Changing a nanobody against a DUF1934 domain

A tyrosine projecting from a loop marked the site on the target, a DUF1934 domain-containing protein from the Terrabacteria group. All structures and binding effects described here were predicted by computer, and none was measured.

Target sequence: MKAKIELRVGEQREKVISDGVGFYSKGRLRYFELDQKTKQEVWFDQDKIEIVRKGEVETRLRFRRFGLSSCEVNSQYGCMQVPVRLLKYEIYPLGIYLSYQMNEEDLYHFYWNIEPLG

Starting nanobody: QVQLQESGGGLVQPGGSLRLSCAASGSSRIFNVMGWYRQTPGNQRELVATITSGGIKNYADSLKGRFTISRENAENTVYLQMNSLKPEDTAIYYCKYVYFEPLPDPHEYWGQGTQVTVSS

Folding the sequences together gives this model.
Amino acid sequence: MKAKIELRVGEQREKVISDGVGFYSKGRLRYFELDQKTKQEVWFDQDKIEIVRKGEVETRLRFRRFGLSSCEVNSQYGCMQVPVRLLKYEIYPLGIYLSYQMNEEDLYHFYWNIEPLG
Amino acid sequence: QVQLQESGGGLVQPGGSLRLSCAASGSSRIFNVMGWYRQTPGNQRELVATITSGGIKNYADSLKGRFTISRENAENTVYLQMNSLKPEDTAIYYCKYVYFEPLPDPHEYWGQGTQVTVSS
């Protein structure tokens, strides 16, 4: 179904990545970033979340509460596997929070807000 | 902030060899891309070679076979072995360091450049 999908990043939710009409179904989000060119697809359930971002660089993030998490980066330089570690993953009726560490250094906080249309 | 220190440039005769080195320091990520670009006056920087921390190498087509890129991950250092040097290889050679976030823009850092001059 169509939904307004907002994605904010940062500990204080300070950066807007997406804020527009996308598609929401059980366990799946599809939307464009603000540039209307970079596409994100999210598959999620209570135990795992997968995020594919298709821009100039393609990334595939896979987080699991139990088991290995992974990040694959495809760029002009080639394909790289980058270590990631799940810190927090919470699902709400119309929202998702994700926090993780990347490359053993960088911390990320993702906040999705979903507003069904119709 | 990542800082890059280049060395190994200089004057060499045609047909000679040079080995460039570049060490990255600061808050460097373990998983990154390093490489070399070169620039002549009046032109944009052009790719010479890149290598990922996982060992994937890319070369400009015209330089394949004469130049070899390698790296030592424990010291976060990239090398460029340049053989069979020609006068047209004369340029400033810049080291580049790249790492990725989950968002669109890779982070890029450039060295100050080292001059390579191929002349008799």

Residues were numbered sequentially along each chain, without an antibody scheme. That tyrosine, the target's Tyr77, was surrounded by side chains from all three binding loops. The nanobody's CDR1 also lay along target Asn103 to Asp106, while CDR3 reached across largely hydrophobic strands. Each step altered the incumbent, the best design so far, which stayed in place unless beaten.

Against the starting design, the serine 27 to glycine variant lost heavily on predicted affinity. Ser27, in CDR1, had only grazed target Glu105, yet the variant had no reliable pose. So faint a contact did not explain the loss; glycine may have made the loop too flexible.

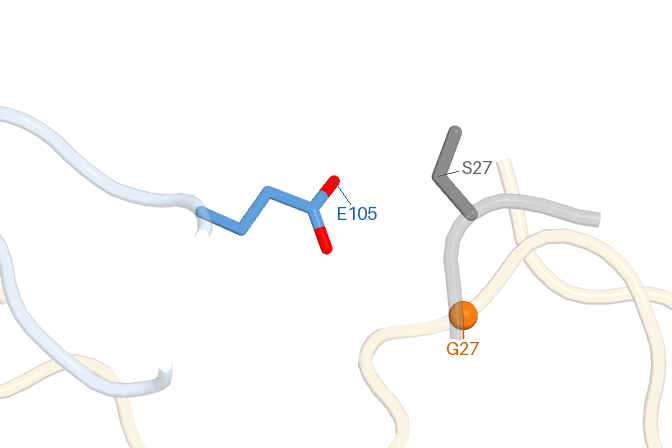
Serine 27 to glycine near Glu105, laid onto the earlier pose, with the old side chain gray, the new one orange and target residues blue. In every panel, a dashed line is a polar contact in that particular model; the text goes by what most predictions agree on, which may be fewer bonds.

After valine 33 to alanine, valine 98 to tyrosine and proline 102 to glutamine, the binder showed a large loss in predicted affinity. Both valines had rested against target Tyr77, and Pro102 against target Tyr100, Met102, Tyr108 and Phe110. No dependable pose remained, and no single change could be blamed.

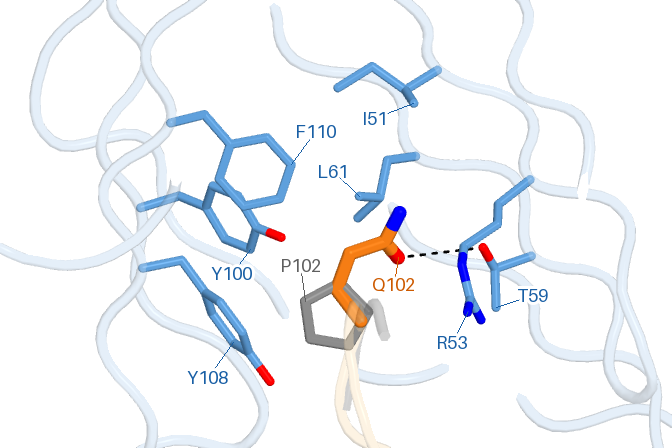
Proline 102 to glutamine near target Tyr100, Tyr108 and Phe110.

The binder was altered by arginine 29 to asparagine, threonine 50 to phenylalanine and tyrosine 99 to phenylalanine. Its modelled grip loosened. Arg29's salt bridges to target Glu105 and Asp106 gave way to a hydrogen bond with Asn103, a plausible cost. Phe50 still touched target Tyr77, and position 99 lost a marginal contact.

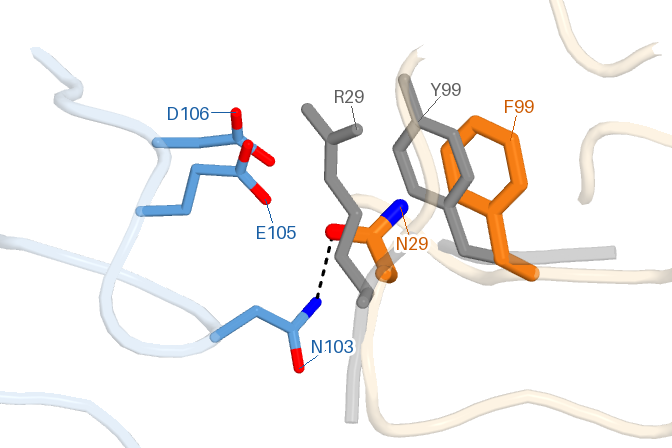
Arginine 29 to asparagine and tyrosine 99 to phenylalanine near target Asn103, Glu105 and Asp106.

Next came lysine 96 to glutamate, tyrosine 99 to leucine and phenylalanine 100 to leucine. This binder was predicted to bind far more weakly and had no trustworthy pose. Lys96 had hydrogen bonded to target Tyr77, and Phe100 had nestled among Val57, Val73, Ser75, Tyr77 and Met80, so either loss could have mattered.

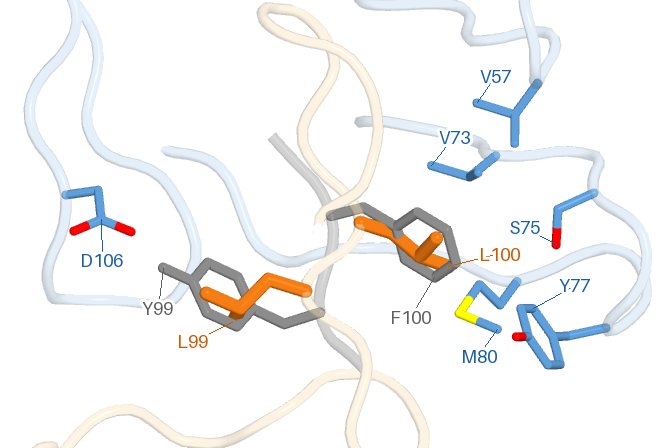
Phenylalanine 100 and tyrosine 99, each to leucine, near target Val57, Tyr77, Met80 and Asp106.

Against the incumbent, the serine 27 to aspartate variant roughly tied on predicted affinity. Asp27 made no lasting contact, suggesting that serine's brush with target Glu105 had contributed little. The change was not kept.

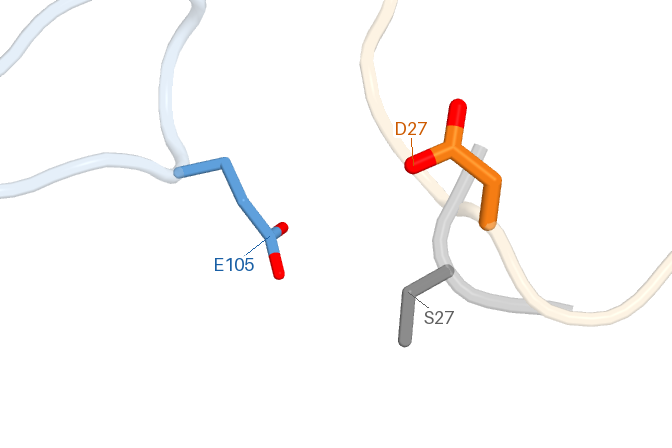
Serine 27 to aspartate near target Glu105.

After phenylalanine 100 to tryptophan, computed affinity fell. The larger ring touched the same target residues, so the contacts offered no explanation, though it may have fitted less comfortably.

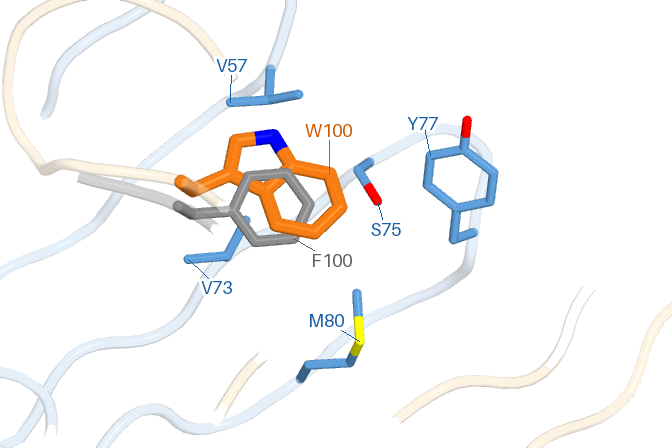
Phenylalanine 100 to tryptophan among target Val57, Val73, Ser75, Tyr77 and Met80.

Changing proline 102 to isoleucine loosened the predicted grip. Ile102 touched target Tyr108 and hydrogen bonded to it through the backbone, but lost Tyr100, Met102 and Phe110. The binder's Phe100 also left target Tyr77. Proline's rigid ring had probably shaped CDR3 for this aromatic patch.

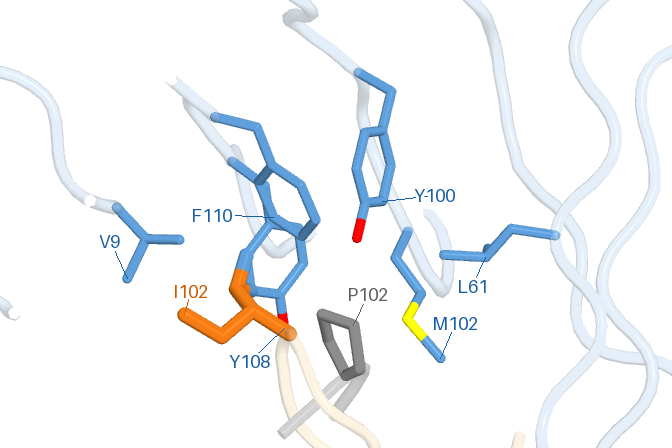
Proline 102 to isoleucine near target Tyr100, Met102, Tyr108 and Phe110.

With phenylalanine 31 to glutamine, the binder was predicted to bind far more strongly and became the incumbent. Gln31 kept the packing against target Val82 and Pro83 and the backbone hydrogen bond to Asn103. The binder's Ser27 and Ser28 now engaged target Glu105, and Ile30 reached Pro83. The slimmer side chain seemingly let CDR1 settle closer.

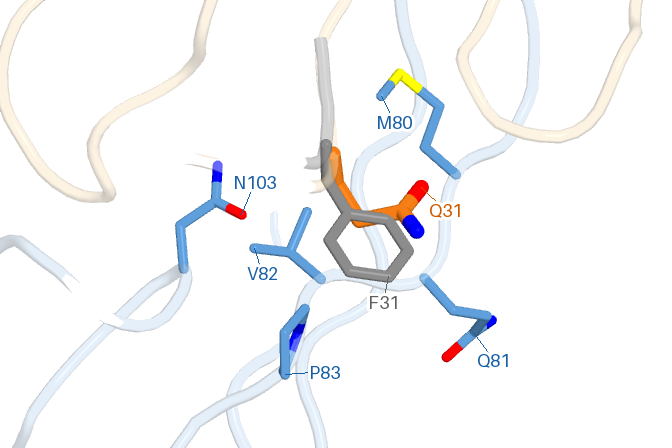
Phenylalanine 31 to glutamine near target Val82, Pro83 and Asn103.

Against this incumbent, the phenylalanine 100 to leucine variant lost heavily on predicted affinity. No credible pose replaced the ring's packing between target Val57, Tyr77 and Met80. Taken with tryptophan, this suggested a pocket suited to phenylalanine's size and flat shape.

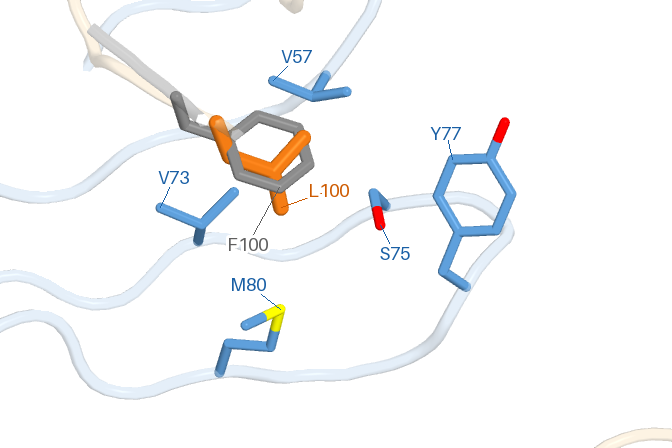
Phenylalanine 100 to leucine among target Val57, Val73, Ser75, Tyr77 and Met80.

After isoleucine 30 to serine, the binder showed a gain in predicted affinity, and the change was kept. Ser30 traded packing on target Pro83 and Glu104 for hydrogen bonds to Glu104, retaining the backbone bond to Asn103. The binder's Ser28 gained a hydrogen bond to target Glu105. A small hydroxyl apparently suited this acidic edge.

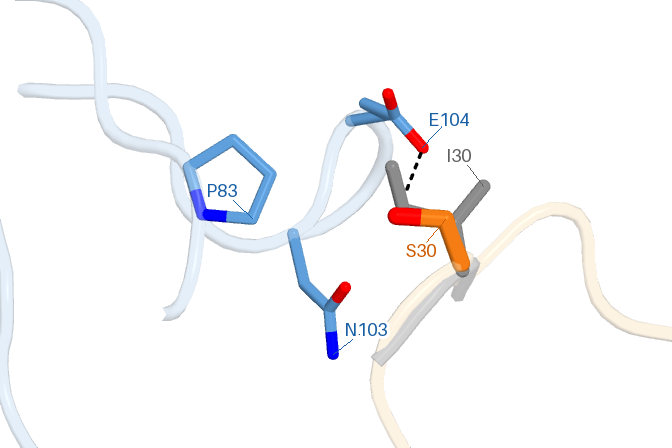
Isoleucine 30 to serine near target Pro83, Asn103 and Glu104.

The binder was altered by arginine 29, serine 30 and leucine 103, each to tyrosine. Its modelled grip loosened greatly. CDR1 lost its salt bridges and its hydrogen bonds to target Asn103, Glu104 and Glu105, the likeliest cause. The binder's Tyr103 kept leucine's contacts with target Ile17 and Arg53 but lost Phe110.

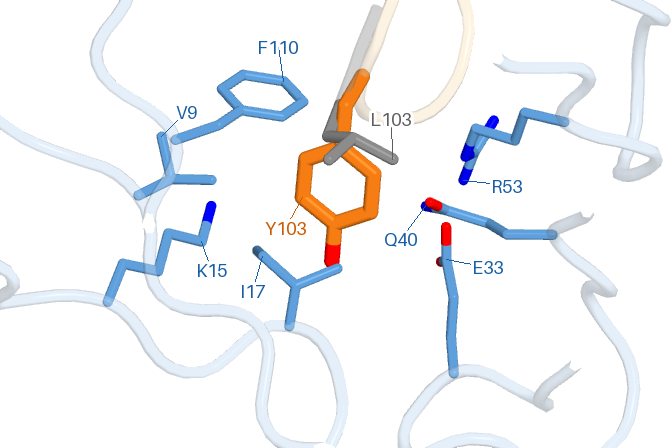
Leucine 103 to tyrosine near target Ile17, Arg53 and Phe110.

With asparagine 58 to isoleucine, the binder was expected to bind about as strongly as the incumbent, which stayed. This CDR2 position exchanged a hydrogen bond to the backbone of target Tyr77 for packing against that residue, apparently an even trade.

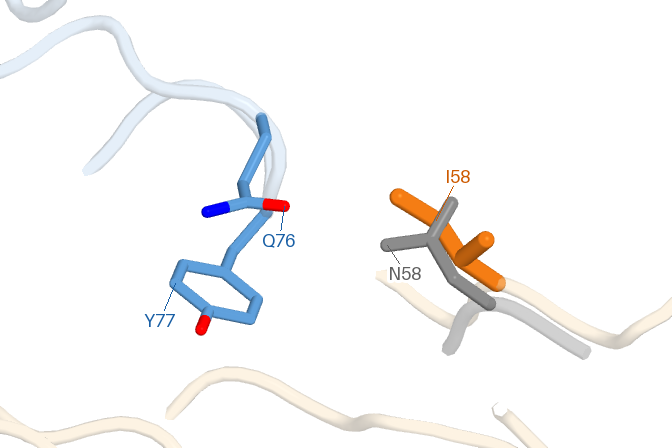
Asparagine 58 to isoleucine near target Gln76 and Tyr77.

Against the incumbent, the arginine 29 to serine variant lost heavily on predicted affinity. Short, neutral serine could not replace the salt bridges to target Glu105 and Asp106. The binder's Ser28 and Ser30 also lost hydrogen bonds, suggesting that arginine had anchored its neighbors.

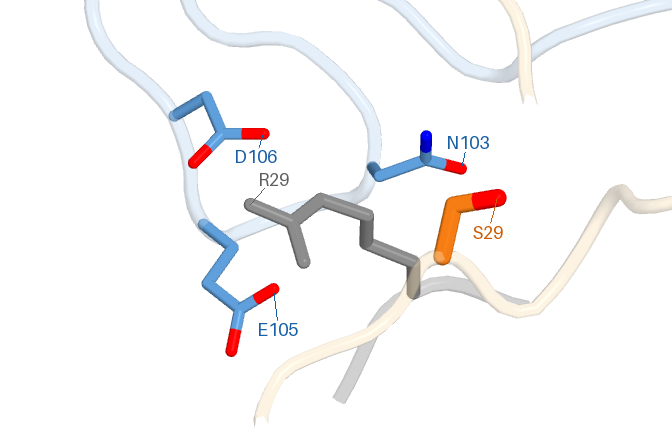
Arginine 29 to serine near target Asn103, Glu105 and Asp106.

After asparagine 58 to isoleucine, leucine 103 to tyrosine and proline 104 to alanine, predicted affinity rose, and all three were carried forward. Ile58 again leaned on target Tyr77. The binder's Tyr103 spread across target Val9, Lys15, Ile17, Tyr108 and Phe110, and both it and Ala104 made backbone hydrogen bonds to Arg53, although the binder's Glu101 lost target Tyr108. Since Ile58 alone had tied, the CDR3 pair probably mattered more, but their shares could not be separated.

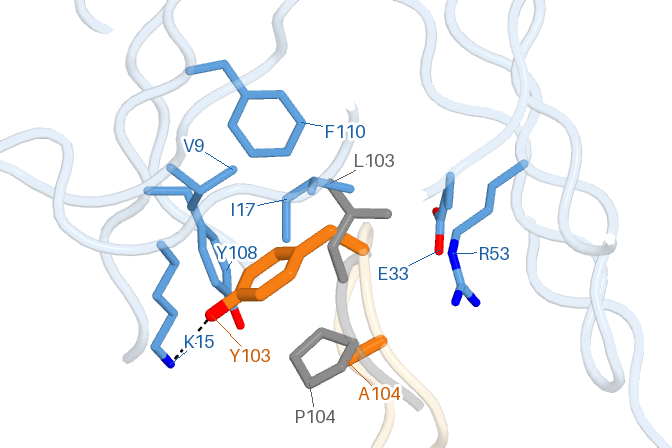
Leucine 103 to tyrosine and proline 104 to alanine near target Val9, Lys15, Ile17, Arg53, Tyr108 and Phe110.

The binder was altered by serine 28 to isoleucine, glutamine 31 to leucine and isoleucine 58 to asparagine. Its predicted grip loosened. Leu31 reached target Met80 and Met102, and Asn58 regained its bond to Tyr77. However, Ile28 lost serine's hydrogen bonds to target Glu105, and Arg29 lost its salt bridge there. The added packing seemingly could not compensate.

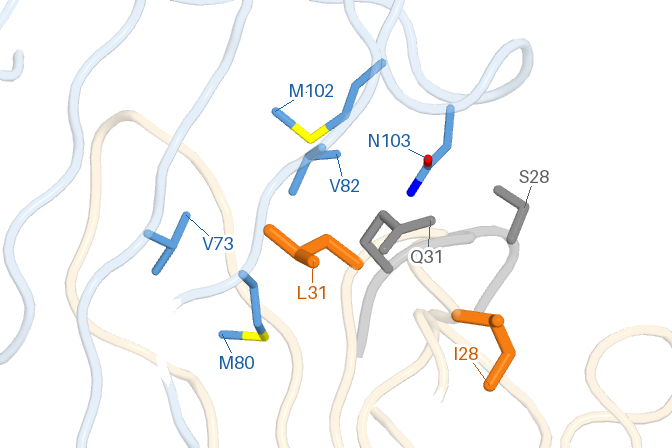
Glutamine 31 to leucine and serine 28 to isoleucine near target Met80, Val82, Met102 and Asn103, with the old binder laid onto the new pose.

Then came glutamine 31 to tyrosine, valine 33 to tyrosine and tyrosine 103 to tryptophan. This binder was predicted to bind far more weakly, with no convincing pose. The original residues had rested on target Val82, Tyr77 and Phe110 respectively, and larger rings may have crowded any of those spots.

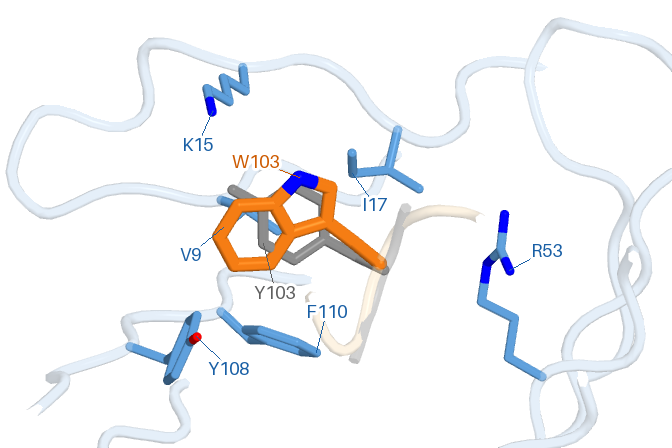
Tyrosine 103 to tryptophan near target Val9, Ile17, Tyr108 and Phe110.

Against the current incumbent, the arginine 29 to serine variant again lost heavily on predicted affinity. Ser29 merely skimmed target Asp106, and the salt bridges and neighboring hydrogen bonds vanished as before. The remodelled CDR3 did not make up for them.

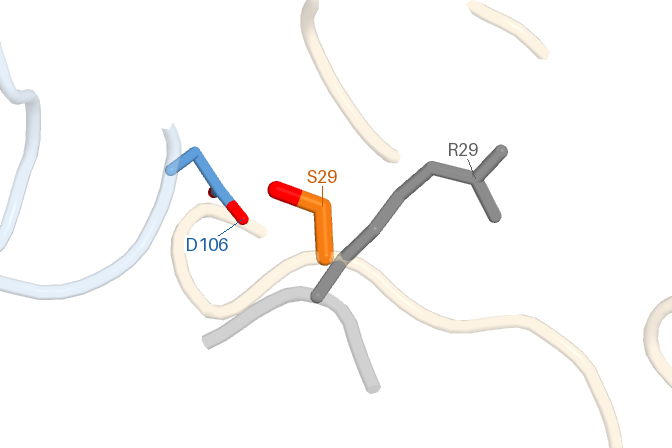
Arginine 29 to serine near target Asp106, with the old binder laid onto the new pose.

After arginine 29 to asparagine, serine 30 to glutamine and glutamine 31 to aspartate, computed affinity fell. Gln30 hydrogen bonded to target Glu105 and Asp31 to Asn103, but Asn29 held no stable contact and Ser28 lost its bonds. Removing a positive charge and adding a negative one probably suited this acidic stretch poorly.

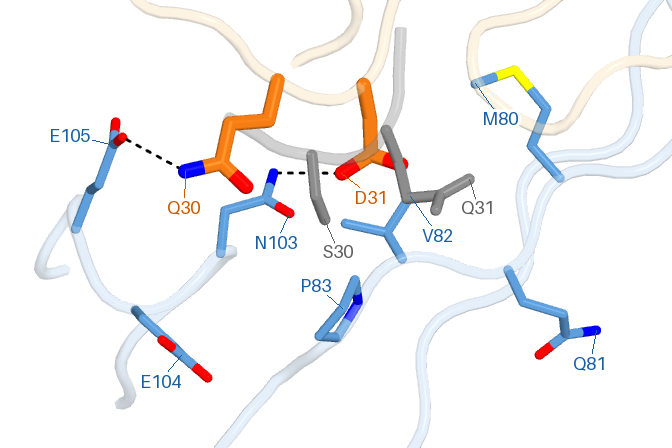
Glutamine 31 to aspartate and serine 30 to glutamine near target Val82, Asn103, Glu104 and Glu105.

The best design overall carried Ser30, Gln31, Ile58, Tyr103 and Ala104. It had a confidently modelled interface and was predicted to bind far better than the start.

Final nanobody: QVQLQESGGGLVQPGGSLRLSCAASGSSRSQNVMGWYRQTPGNQRELVATITSGGIKIYADSLKGRFTISRENAENTVYLQMNSLKPEDTAIYYCKYVYFEPYADPHEYWGQGTQVTVSS

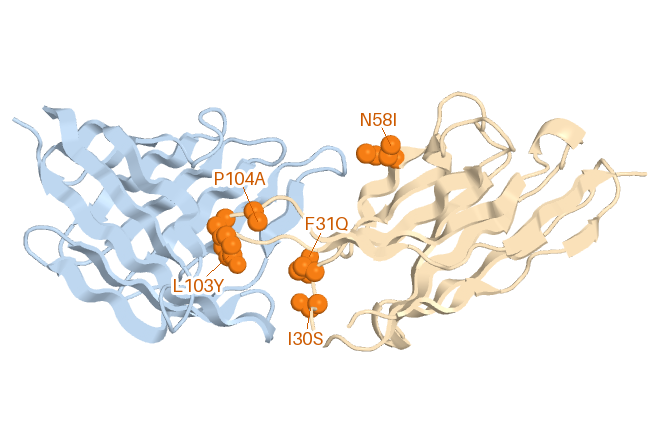
The final complex, with the target pale blue, the binder pale orange and side chains that differ from the start as orange spheres.

The predictions favored a polar CDR1 against the target's Asn103 to Asp106 stretch: arginine at binder position 29 for the salt bridges, serines at 28 and 30 for hydrogen bonds, and glutamine at 31 beside target Val82. Around target Tyr77 and Met80, they favored phenylalanine at binder position 100, supported by Val33, Thr50, Thr52, Lys96 and Val98, while position 58 accepted asparagine or isoleucine. On the hydrophobic strands, they favored the binder's Pro102 followed by Tyr103 and Ala104 together. They disfavored glycine at 27, leucine or tryptophan at 100, isoleucine at 102, and every variant tried that gave up Arg29.